Nanobody variants against a bacterial peptidyl-prolyl cis-trans isomerase

The nanobody covers a largely hydrophobic surface of its target, a bacterial peptidyl-prolyl cis-trans isomerase. Strands and helices supply aromatic rings and a few charged side chains, while loops add valines, isoleucines and glycines. All structures and binding effects described here are predicted by computation, and none is measured in a laboratory.

Target sequence: MAEITTESGLIYEDVTPGTGDEAKAGQRVSVHYTGWLTDGTKFDSSKDRNDPFAFPLGAGHVIKGWDEGVQGMKTGGVRKLTIPPHLGYGARGAGGVIPPNATLVFEVELLQVS

Starting nanobody: DVQLVESGGGLVQAGGSLRLSCAASGFTVGLYHMYWGRQAPGKGREWVSGILARSDTTAYASSVKGRFTISRDNAKNTLYLQMNNLKPEDTALYYCARWTIVSLGDIYWGQGTQVTVSS

Predicted complex (target, then binder):
């Protein structure tokens, strides 16, 4: 599987290519995800609560690495995102869950585009 | 629908204690990251303490560490904040919130419960 590093520093790899509709900015998407720190610590998963997460893509409602990294996925696909701190929570971190200056790793499964 | 209702605030003298409660409905509190925040008059919202989904892992702002304890009771679907050795600087509207990691905003907030610490 080929990793791609974008100009912003986002790294992504399509683990499973999707076959359905392509996710584009301006659309609403629904995903399952699991997130880890680089040491392998899992900090969140929508699968653990059986609650897919939906959001308007490209609208600044999620961290920048997600708004960039979910674009271009196709329904049924799984994408691994490696998100440097400036595309995540930066030096501030997030509420005792994400430490300062953390690189985040996600697997994101695109369930629906609407 | 998701609802969070805080209670347990009040007027207390410095050095005193209060326990805040956050009753959740519409979701299972143990499956989400939850936190307490506060807002003093004329100031922005401040994160105070959090507890991770599916674990007993907790975290605290440096200003409250050692004095405040966050906990939850999954059977009652309720989040708690035990506040000891209260200081006038702790005076604020306290609220609980549900959070998903990737979202940049708090998704749900309660109306809050006022804590006033007199010197």
């Amino acid at each position: 599987m080929a990793e791609i590093t974008t100009e912003s520093g986002l790294i992504y790899e399509d683990v499973t290519p999707g076959t359905g509709d392509e996710a584009k900015a301006g659309q609403r998407v629904s995903v399952h995800y699991t997130g880890w720190l680089t040491d392998g610590t899992k900090f969140d998963s929508s699968k653990d609560r059986n609650d897919p997460f939906a959001f308007p893509l490209g609208a600044g409602h999620v961290i920048k690495g997600w708004d960039e990294g979910v674009q271009g996925m196709k329904t049924g696909g799984v994408r691994k995102l490696t998100i440097p701190p400036h595309l995540g929570y930066g030096a501030r971190g997030a509420g005792g869950v994400i430490p300062p200056n953390a690189t985040l790793v996600f697997e994101v499964e695109l369930l629906q585009v609407s | 629908d998701v609802q969070l209702v805080e209670s347990g605030g009040g007027l207390v003298q410095a050095g005193g204690s209060l326990r805040l409660s956050c009753a959740a409905s519409g979701f299972t509190v143990g499956l989400y990251h939850m936190y307490w925040g506060r807002q003093a008059p004329g100031k922005g919202r401040e994160w105070v303490s959090g507890i991770l989904a599916r674990s007993d892992t907790t975290a605290y702002a440096s200003s409250v560490k050692g004095r405040f304890t966050i906990s939850r009771d999954n059977a009652k679907n309720t989040l708690y904040l035990q506040m000891n050795n209260l200081k006038p600087e702790d005076t604020a509207l306290y609220y609980c919130a549900r959070w998903t990691i990737v979202s940049l905003g708090d998704i749900y907030w309660g109306q809050g419960t006022q804590v006033t610490v007199s010197s």

Numbering runs sequentially along each chain, without an antibody scheme. Each mutant is made from and compared with the current lead, initially the starting nanobody. All edits are in the binder.

1. What does Arg54Lys do in CDR2? Prediction: The mutant ranks about the same, and the current lead stays. Arginine and lysine both rest against target Asp48, so either long, positive side chain appears to suit this acidic neighbour.

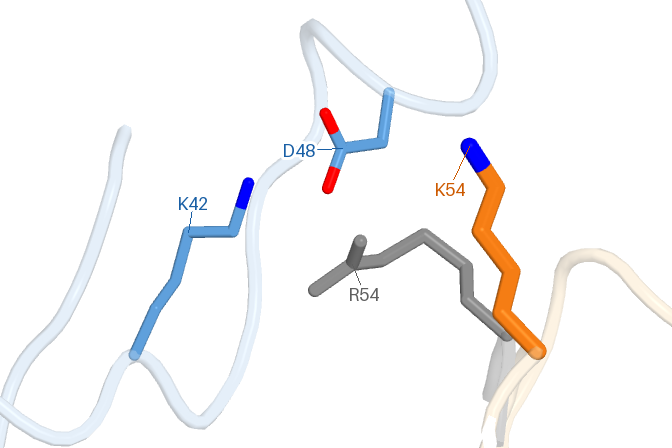
Arg54Lys is shown with the old side chain gray, the new one orange, and target Lys42 and Asp48 blue. Only one of the repeated predictions is pictured each time, with dashes for its possible hydrogen bonds; the text counts only contacts that most of the models share.

2. How does Tyr32Gln + Ser103Phe fare? Prediction: It ranks lower. In the current lead, Tyr32 of CDR1 lies against target Arg49 and hydrogen-bonds to target Asp51, while Ser103 of CDR3 touches target Phe53. The mutant cannot be placed reliably, so its contacts offer no explanation.

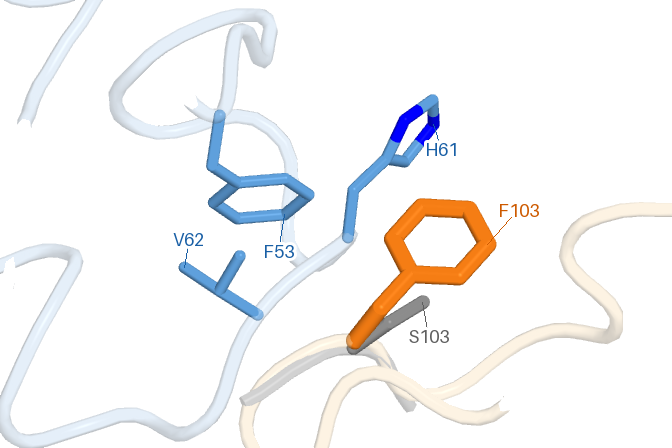
Ser103Phe is shown with target Phe53, His61 and Val62.

3. What follows from Tyr32Glu + Val102Arg? Prediction: The pair is predicted to destabilize the complex greatly. Val102 of CDR3 sits among target Phe53, Trp66 and Phe106. Arginine would bring charge into that aromatic pocket, and glutamate might repel target Asp51, but the mutant's position is too uncertain to confirm either idea.

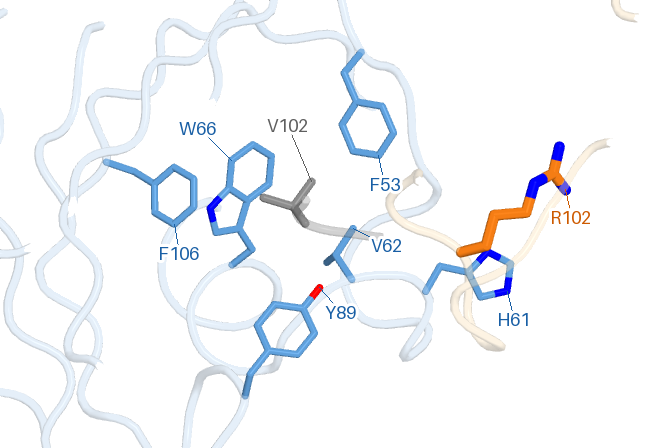
Val102Arg is overlaid on the current lead's pose, with target Phe53, Trp66 and Phe106.

4. How does Tyr32Asp + Val102Tyr compare? Prediction: Predicted binding is far weaker. A short acid replaces the ring beside target Arg49 and Asp51, and a bulky ring replaces the valine in the pocket. No dependable arrangement emerges, and either edit could be responsible.

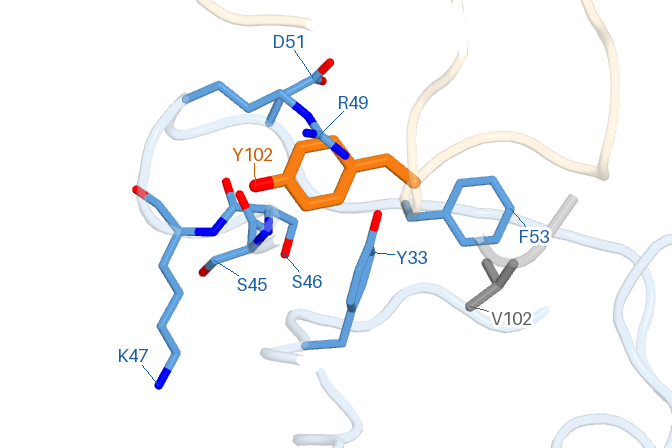
Val102Tyr is overlaid on the current lead's pose, with target Tyr33, Arg49, Asp51 and Phe53.

5. What happens with Tyr32Gln + Leu104Tyr? Prediction: The combination is predicted to be harmful. Leu104 of CDR3 touches target His61, Val62, Ile63 and Tyr89, and shares a backbone hydrogen bond with that histidine. Where the mutant sits is unclear, so the fate of these contacts and those of binder Tyr32 is unknown.

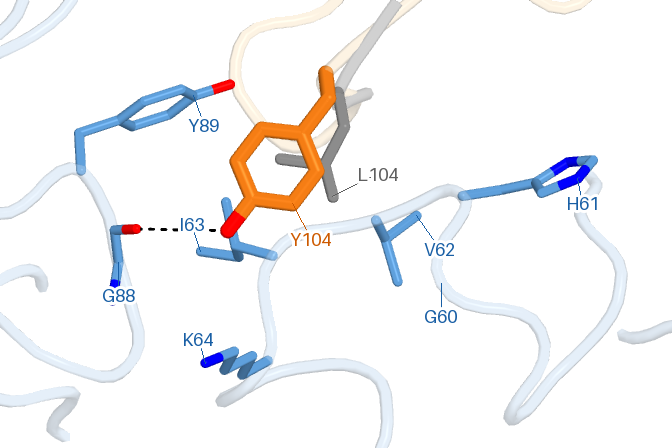
Leu104Tyr is shown with target His61, Val62, Ile63 and Tyr89.

6. What about Thr100Pro + Ile101Tyr in CDR3? Prediction: This mutant ranks lower. Binder Thr100 only grazes the target, but Ile101 lies against target Phe43, Asp44, Val97 and Ile98, and its backbone hydrogen-bonds to target Asp44 and Tyr89. Proline could distort that backbone or tyrosine could fit poorly; without a trustworthy structure, both remain guesses.

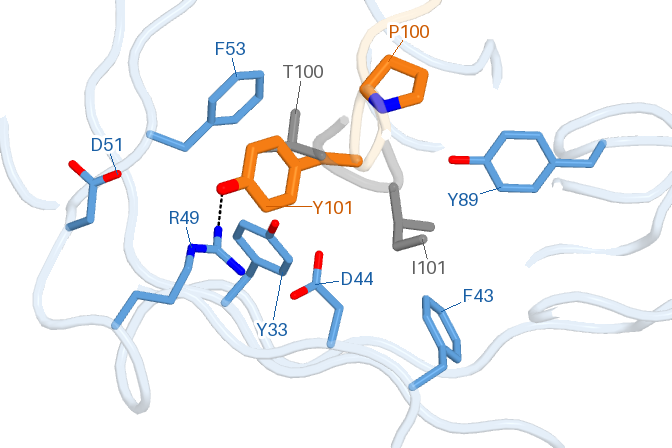
Thr100Pro + Ile101Tyr is shown with target Phe43, Asp44, Phe53 and Tyr89.

7. Where does Ser103Val + Leu104Tyr rank? Prediction: It is about level with the current lead, which stays. Val103 keeps the contact with target Phe53 and adds a backbone hydrogen bond to target Tyr89. Tyr104 stops packing against target His61, retains the backbone bond to it, and hydrogen-bonds to the backbone of target Gly88. This tolerance of tyrosine casts suspicion on Tyr32Gln in mutant 5.

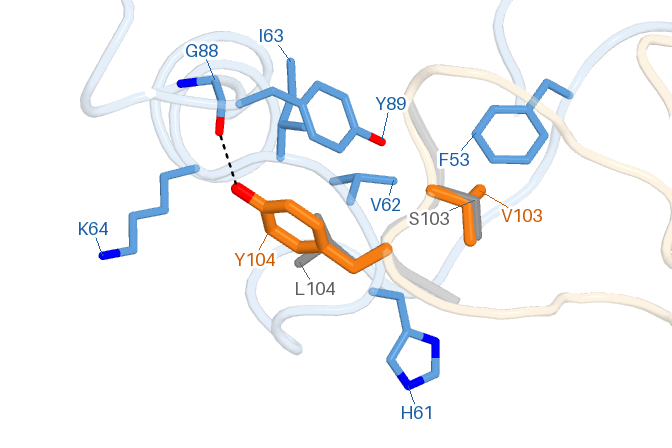
Ser103Val + Leu104Tyr is shown with target Phe53, His61, Gly88 and Tyr89.

8. What is the effect of Tyr32Met + Val102Leu? Prediction: Predicted binding is much weaker. Methionine lacks tyrosine's hydroxyl for bonding to target Asp51, and leucine branches differently from valine among the pocket's rings. The mutant has no reliable placement, but hydrophobic character alone seems insufficient for this pair of positions.

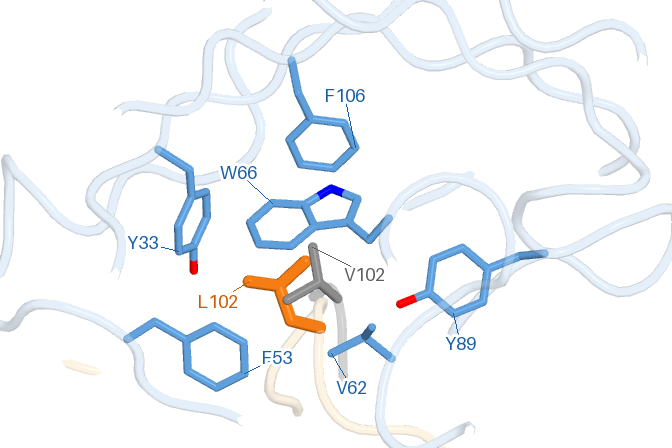
Val102Leu is shown with target Phe53, Trp66 and Phe106.

9. What comes of Thr100Ile + Gly105Thr in CDR3? Prediction: The pair is predicted to stabilize the complex, and the mutant becomes the current lead. Ile100 settles against target Phe53, which threonine only brushes. Thr105 reaches target His61, whereas glycine has no lasting contact. Binder Arg98 also gains a salt bridge to target Asp51. Fuller packing plausibly helps, though neither edit can be credited alone.

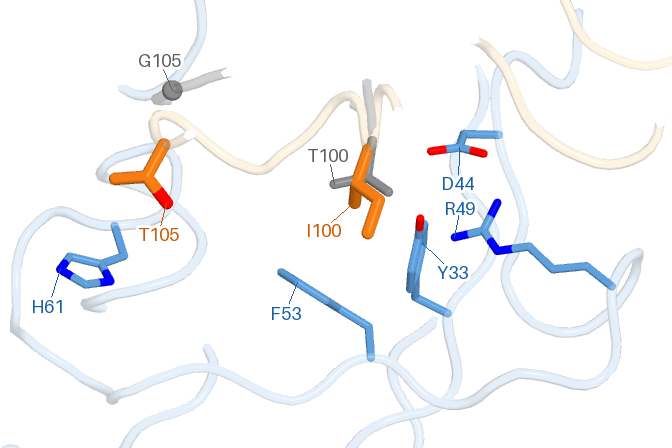
Thr100Ile + Gly105Thr is shown with target Phe53 and His61.

10. How does Val102Phe fare? Prediction: It ranks lower. The ring keeps valine's contacts and also reaches target Tyr33, Val62 and Ile63. However, binder Ile101 loses its packing and backbone hydrogen bond with target Asp44, and binder Arg98 loses its salt bridge. The extra bulk may displace the surrounding loop.

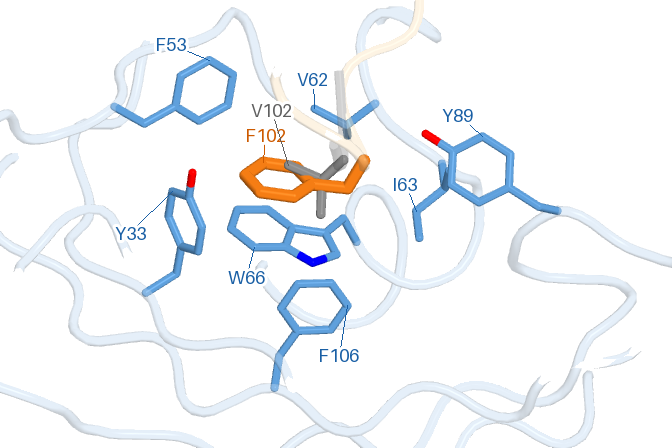
Val102Phe is shown with target Tyr33, Phe53, Trp66 and Phe106.

11. What does Val102Tyr do alone? Prediction: The edit is predicted to be harmful. Tyrosine adds hydrogen bonds to target Tyr33, Asp44 and Tyr89 but leaves target Phe53. Binder Ile101 again loses its hold on target Asp44, suggesting that a ring here gains contacts at its neighbour's expense.

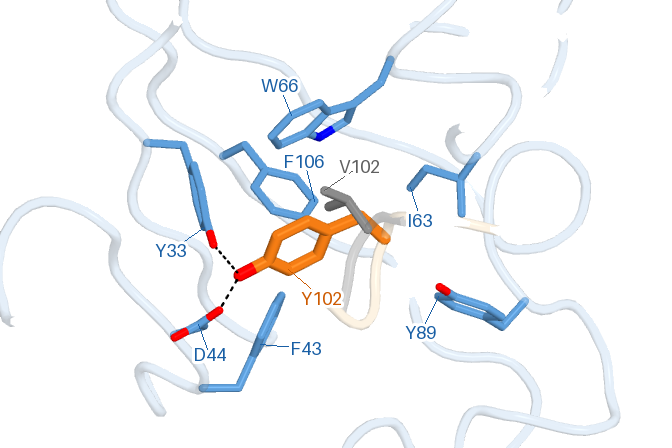
Val102Tyr is shown with target Tyr33, Asp44, Trp66 and Phe106.

12. How does Arg54Lys + Thr105Val compare? Prediction: Predicted binding is stronger, and both edits enter the current lead. Lys54 only skims target Asp48, giving up the hydrogen bond that arginine now makes to its backbone. Val105 touches target His61 as threonine does. Since Arg54Lys is neutral in mutant 1, a methyl replacing a hydroxyl beside the histidine is the likelier cause, although the backgrounds differ.

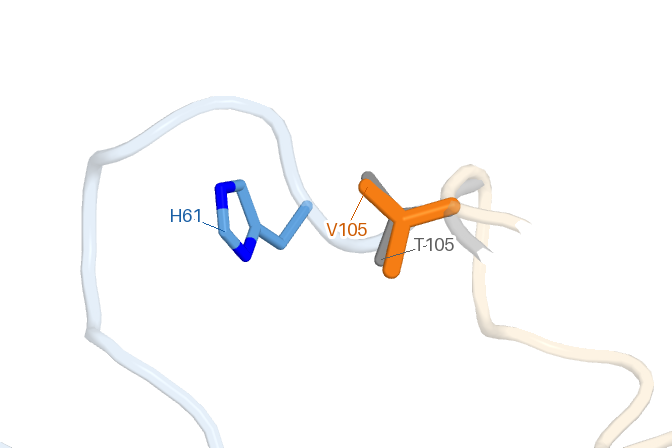
Thr105Val is shown with target His61.

13. What happens with Leu104Ile? Prediction: The edit is predicted to be harmless but brings no clear gain, so it is not kept. Isoleucine trades target Ile63 for Gly60 while retaining target His61, Val62 and Tyr89. The backbone bond to the histidine survives, which may explain the tolerance.

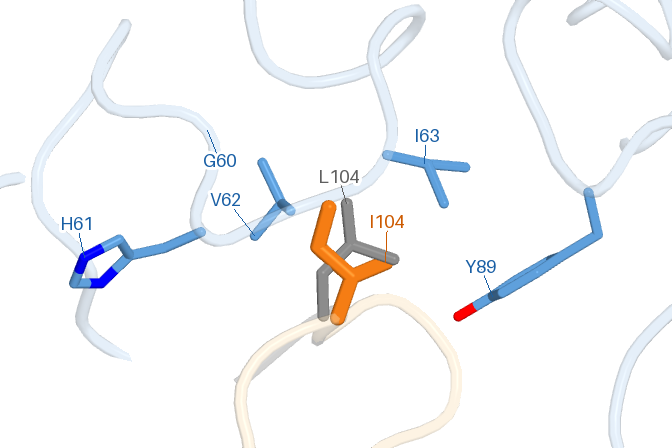
Leu104Ile is shown with target Gly60, His61, Val62, Ile63 and Tyr89.

14. Where does Ile101Phe rank? Prediction: It ranks higher and becomes the current lead. Phenylalanine preserves the backbone hydrogen bonds and the contacts with target Phe43, Asp44, Val97 and Ile98, and extends to target Ala94. Binder Val102 gains a backbone hydrogen bond to target Tyr89, while binder Leu104 loses touch with that residue. The ring probably fills this mostly nonpolar patch more completely.

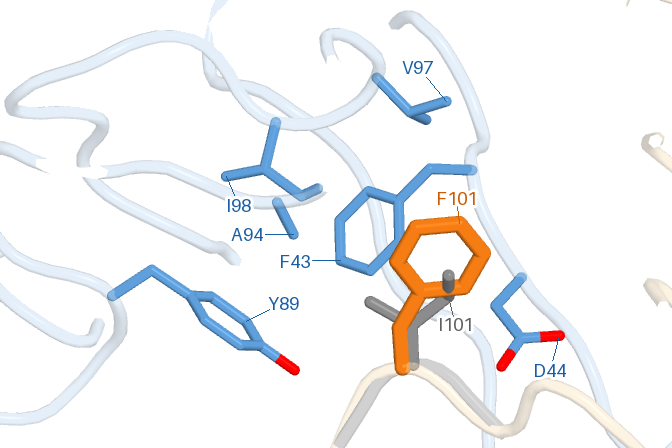
Ile101Phe is shown with target Phe43, Asp44, Ala94, Val97 and Ile98.

15. What follows from Phe101Pro + Ile107Asp? Prediction: These edits are predicted to destabilize the complex. Proline loses target Ala94, Val97 and Ile98 and, lacking a backbone NH, the hydrogen bond to target Asp44. Further along CDR3, Asp107 gives up isoleucine's contact with target Phe53. Lost hydrophobic packing at either position could contribute.

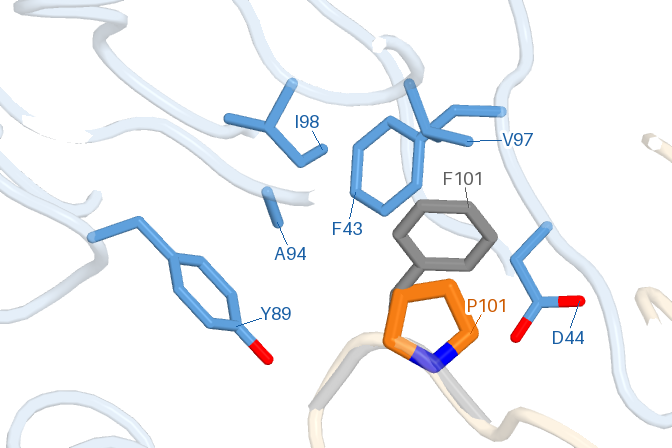
Phe101Pro is shown with target Phe43, Asp44, Ala94, Val97 and Ile98.

16. What about Ile100Tyr + Leu104Lys? Prediction: Predicted binding is weaker. Tyr100 still meets target Phe53, and Lys104 still meets target His61, Val62 and Ile63. Nearby, binder Phe101 loses target Ala94 and its hydrogen bond to target Asp44, and binder Val102 stops packing against target Ile63. Added bulk, or charge beside nonpolar residues, may unsettle the loop.

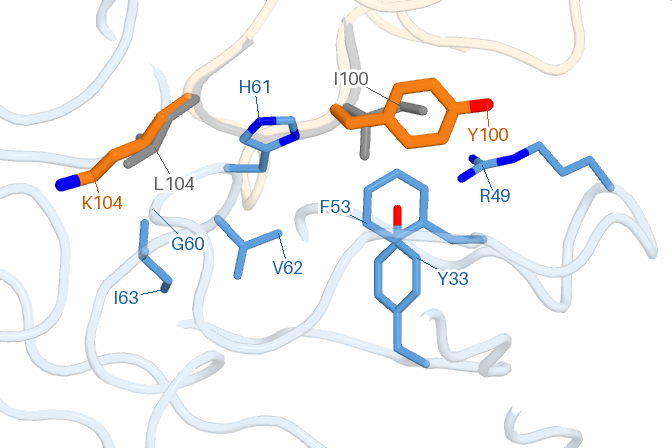
Ile100Tyr + Leu104Lys is shown with target Phe53, His61, Val62 and Ile63.

17. What does His33Tyr do in CDR1? Prediction: The ranking hardly moves, and the current lead stays. Histidine hydrogen-bonds to target Asp44 and the backbone of target Phe43; tyrosine bonds to the backbone of target Gly95 instead. Binder Arg98 loses its salt bridge, but new packing by binder Leu31, Trp47 and Leu52 may compensate.

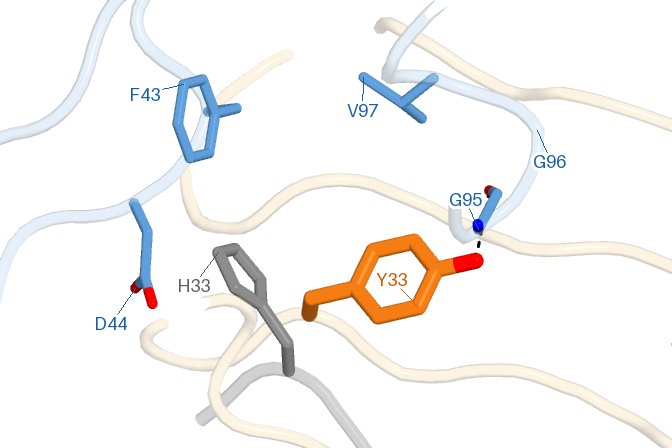
His33Tyr is shown with target Phe43, Asp44 and Gly95.

18. How does His33Tyr + Phe101Pro fare? Prediction: Predicted binding is about unchanged, and neither edit is kept. Pro101 again loses the hydrogen bond to target Asp44 but now retains target Val97. Binder Tyr33 and Trp47 hydrogen-bond to the backbone of target Gly95, and binder Leu31 engages target Arg49. These gains may offset proline's losses, or Ile107Asp may be the main liability in mutant 15.

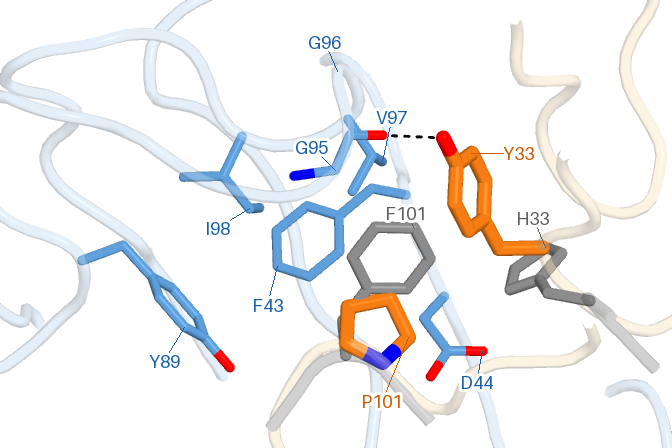
His33Tyr + Phe101Pro is shown with target Phe43, Asp44, Gly95 and Val97.

19. What is the effect of Tyr32Ile + Phe101Trp? Prediction: The mutant ranks far lower. Isoleucine cannot reproduce tyrosine's hydrogen bond to target Asp51, and tryptophan may be too large beside target Phe43 and Val97. With no credible placement for the mutant, the cause stays open.

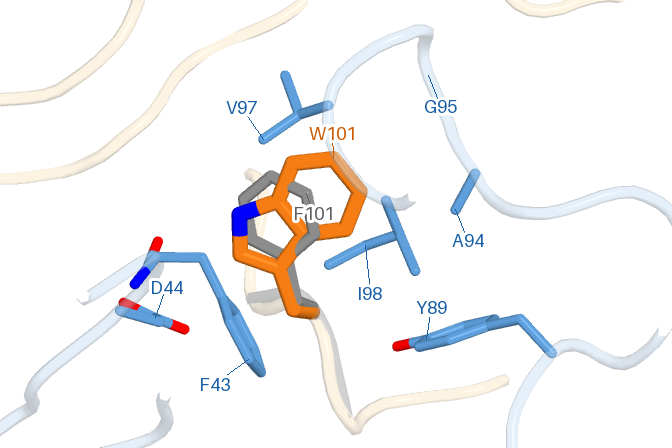
Phe101Trp is shown with target Phe43, Asp44, Ala94, Val97 and Ile98.

The best design overall is mutant 14, which differs from the start by Arg54Lys + Thr100Ile + Ile101Phe + Gly105Val. It ranks far higher than the start, and its interface is predicted with moderate confidence.

Final nanobody: DVQLVESGGGLVQAGGSLRLSCAASGFTVGLYHMYWGRQAPGKGREWVSGILAKSDTTAYASSVKGRFTISRDNAKNTLYLQMNNLKPEDTALYYCARWIFVSLVDIYWGQGTQVTVSS

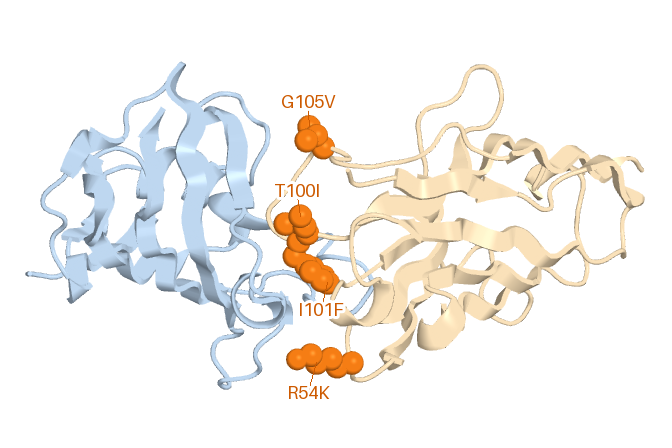
The whole final complex shows the target in pale blue, the binder in pale orange, and side chains that differ from the start as orange spheres.

What does this target want from a binder? The predictions favor a hydrophobic CDR3 whose backbone hydrogen-bonds to target Asp44, His61, Ile63 and Tyr89. At its centre, they prefer phenylalanine at binder position 101, spanning target Phe43, Ala94 and Val97, and a compact valine at 102 in the aromatic pocket. On the flanks, the best design places aliphatic side chains against target rings: binder Ile100 and Ile107 on Phe53, and binder Val105 on His61. In CDR1, the predictions favor keeping Tyr32 beside target Arg49 and Asp51. Every mutant that replaces it ranks lower, although each also carries another edit.

There is more latitude at binder position 54 (arginine or lysine), 33 (histidine or tyrosine) and 104 (leucine, isoleucine, or tyrosine alongside Val103). The predictions argue against aromatic rings at 102, even when they add contacts. On the less direct evidence of paired edits, they also discourage charge at 102, 104 and 107, where the binder faces largely nonpolar parts of the target.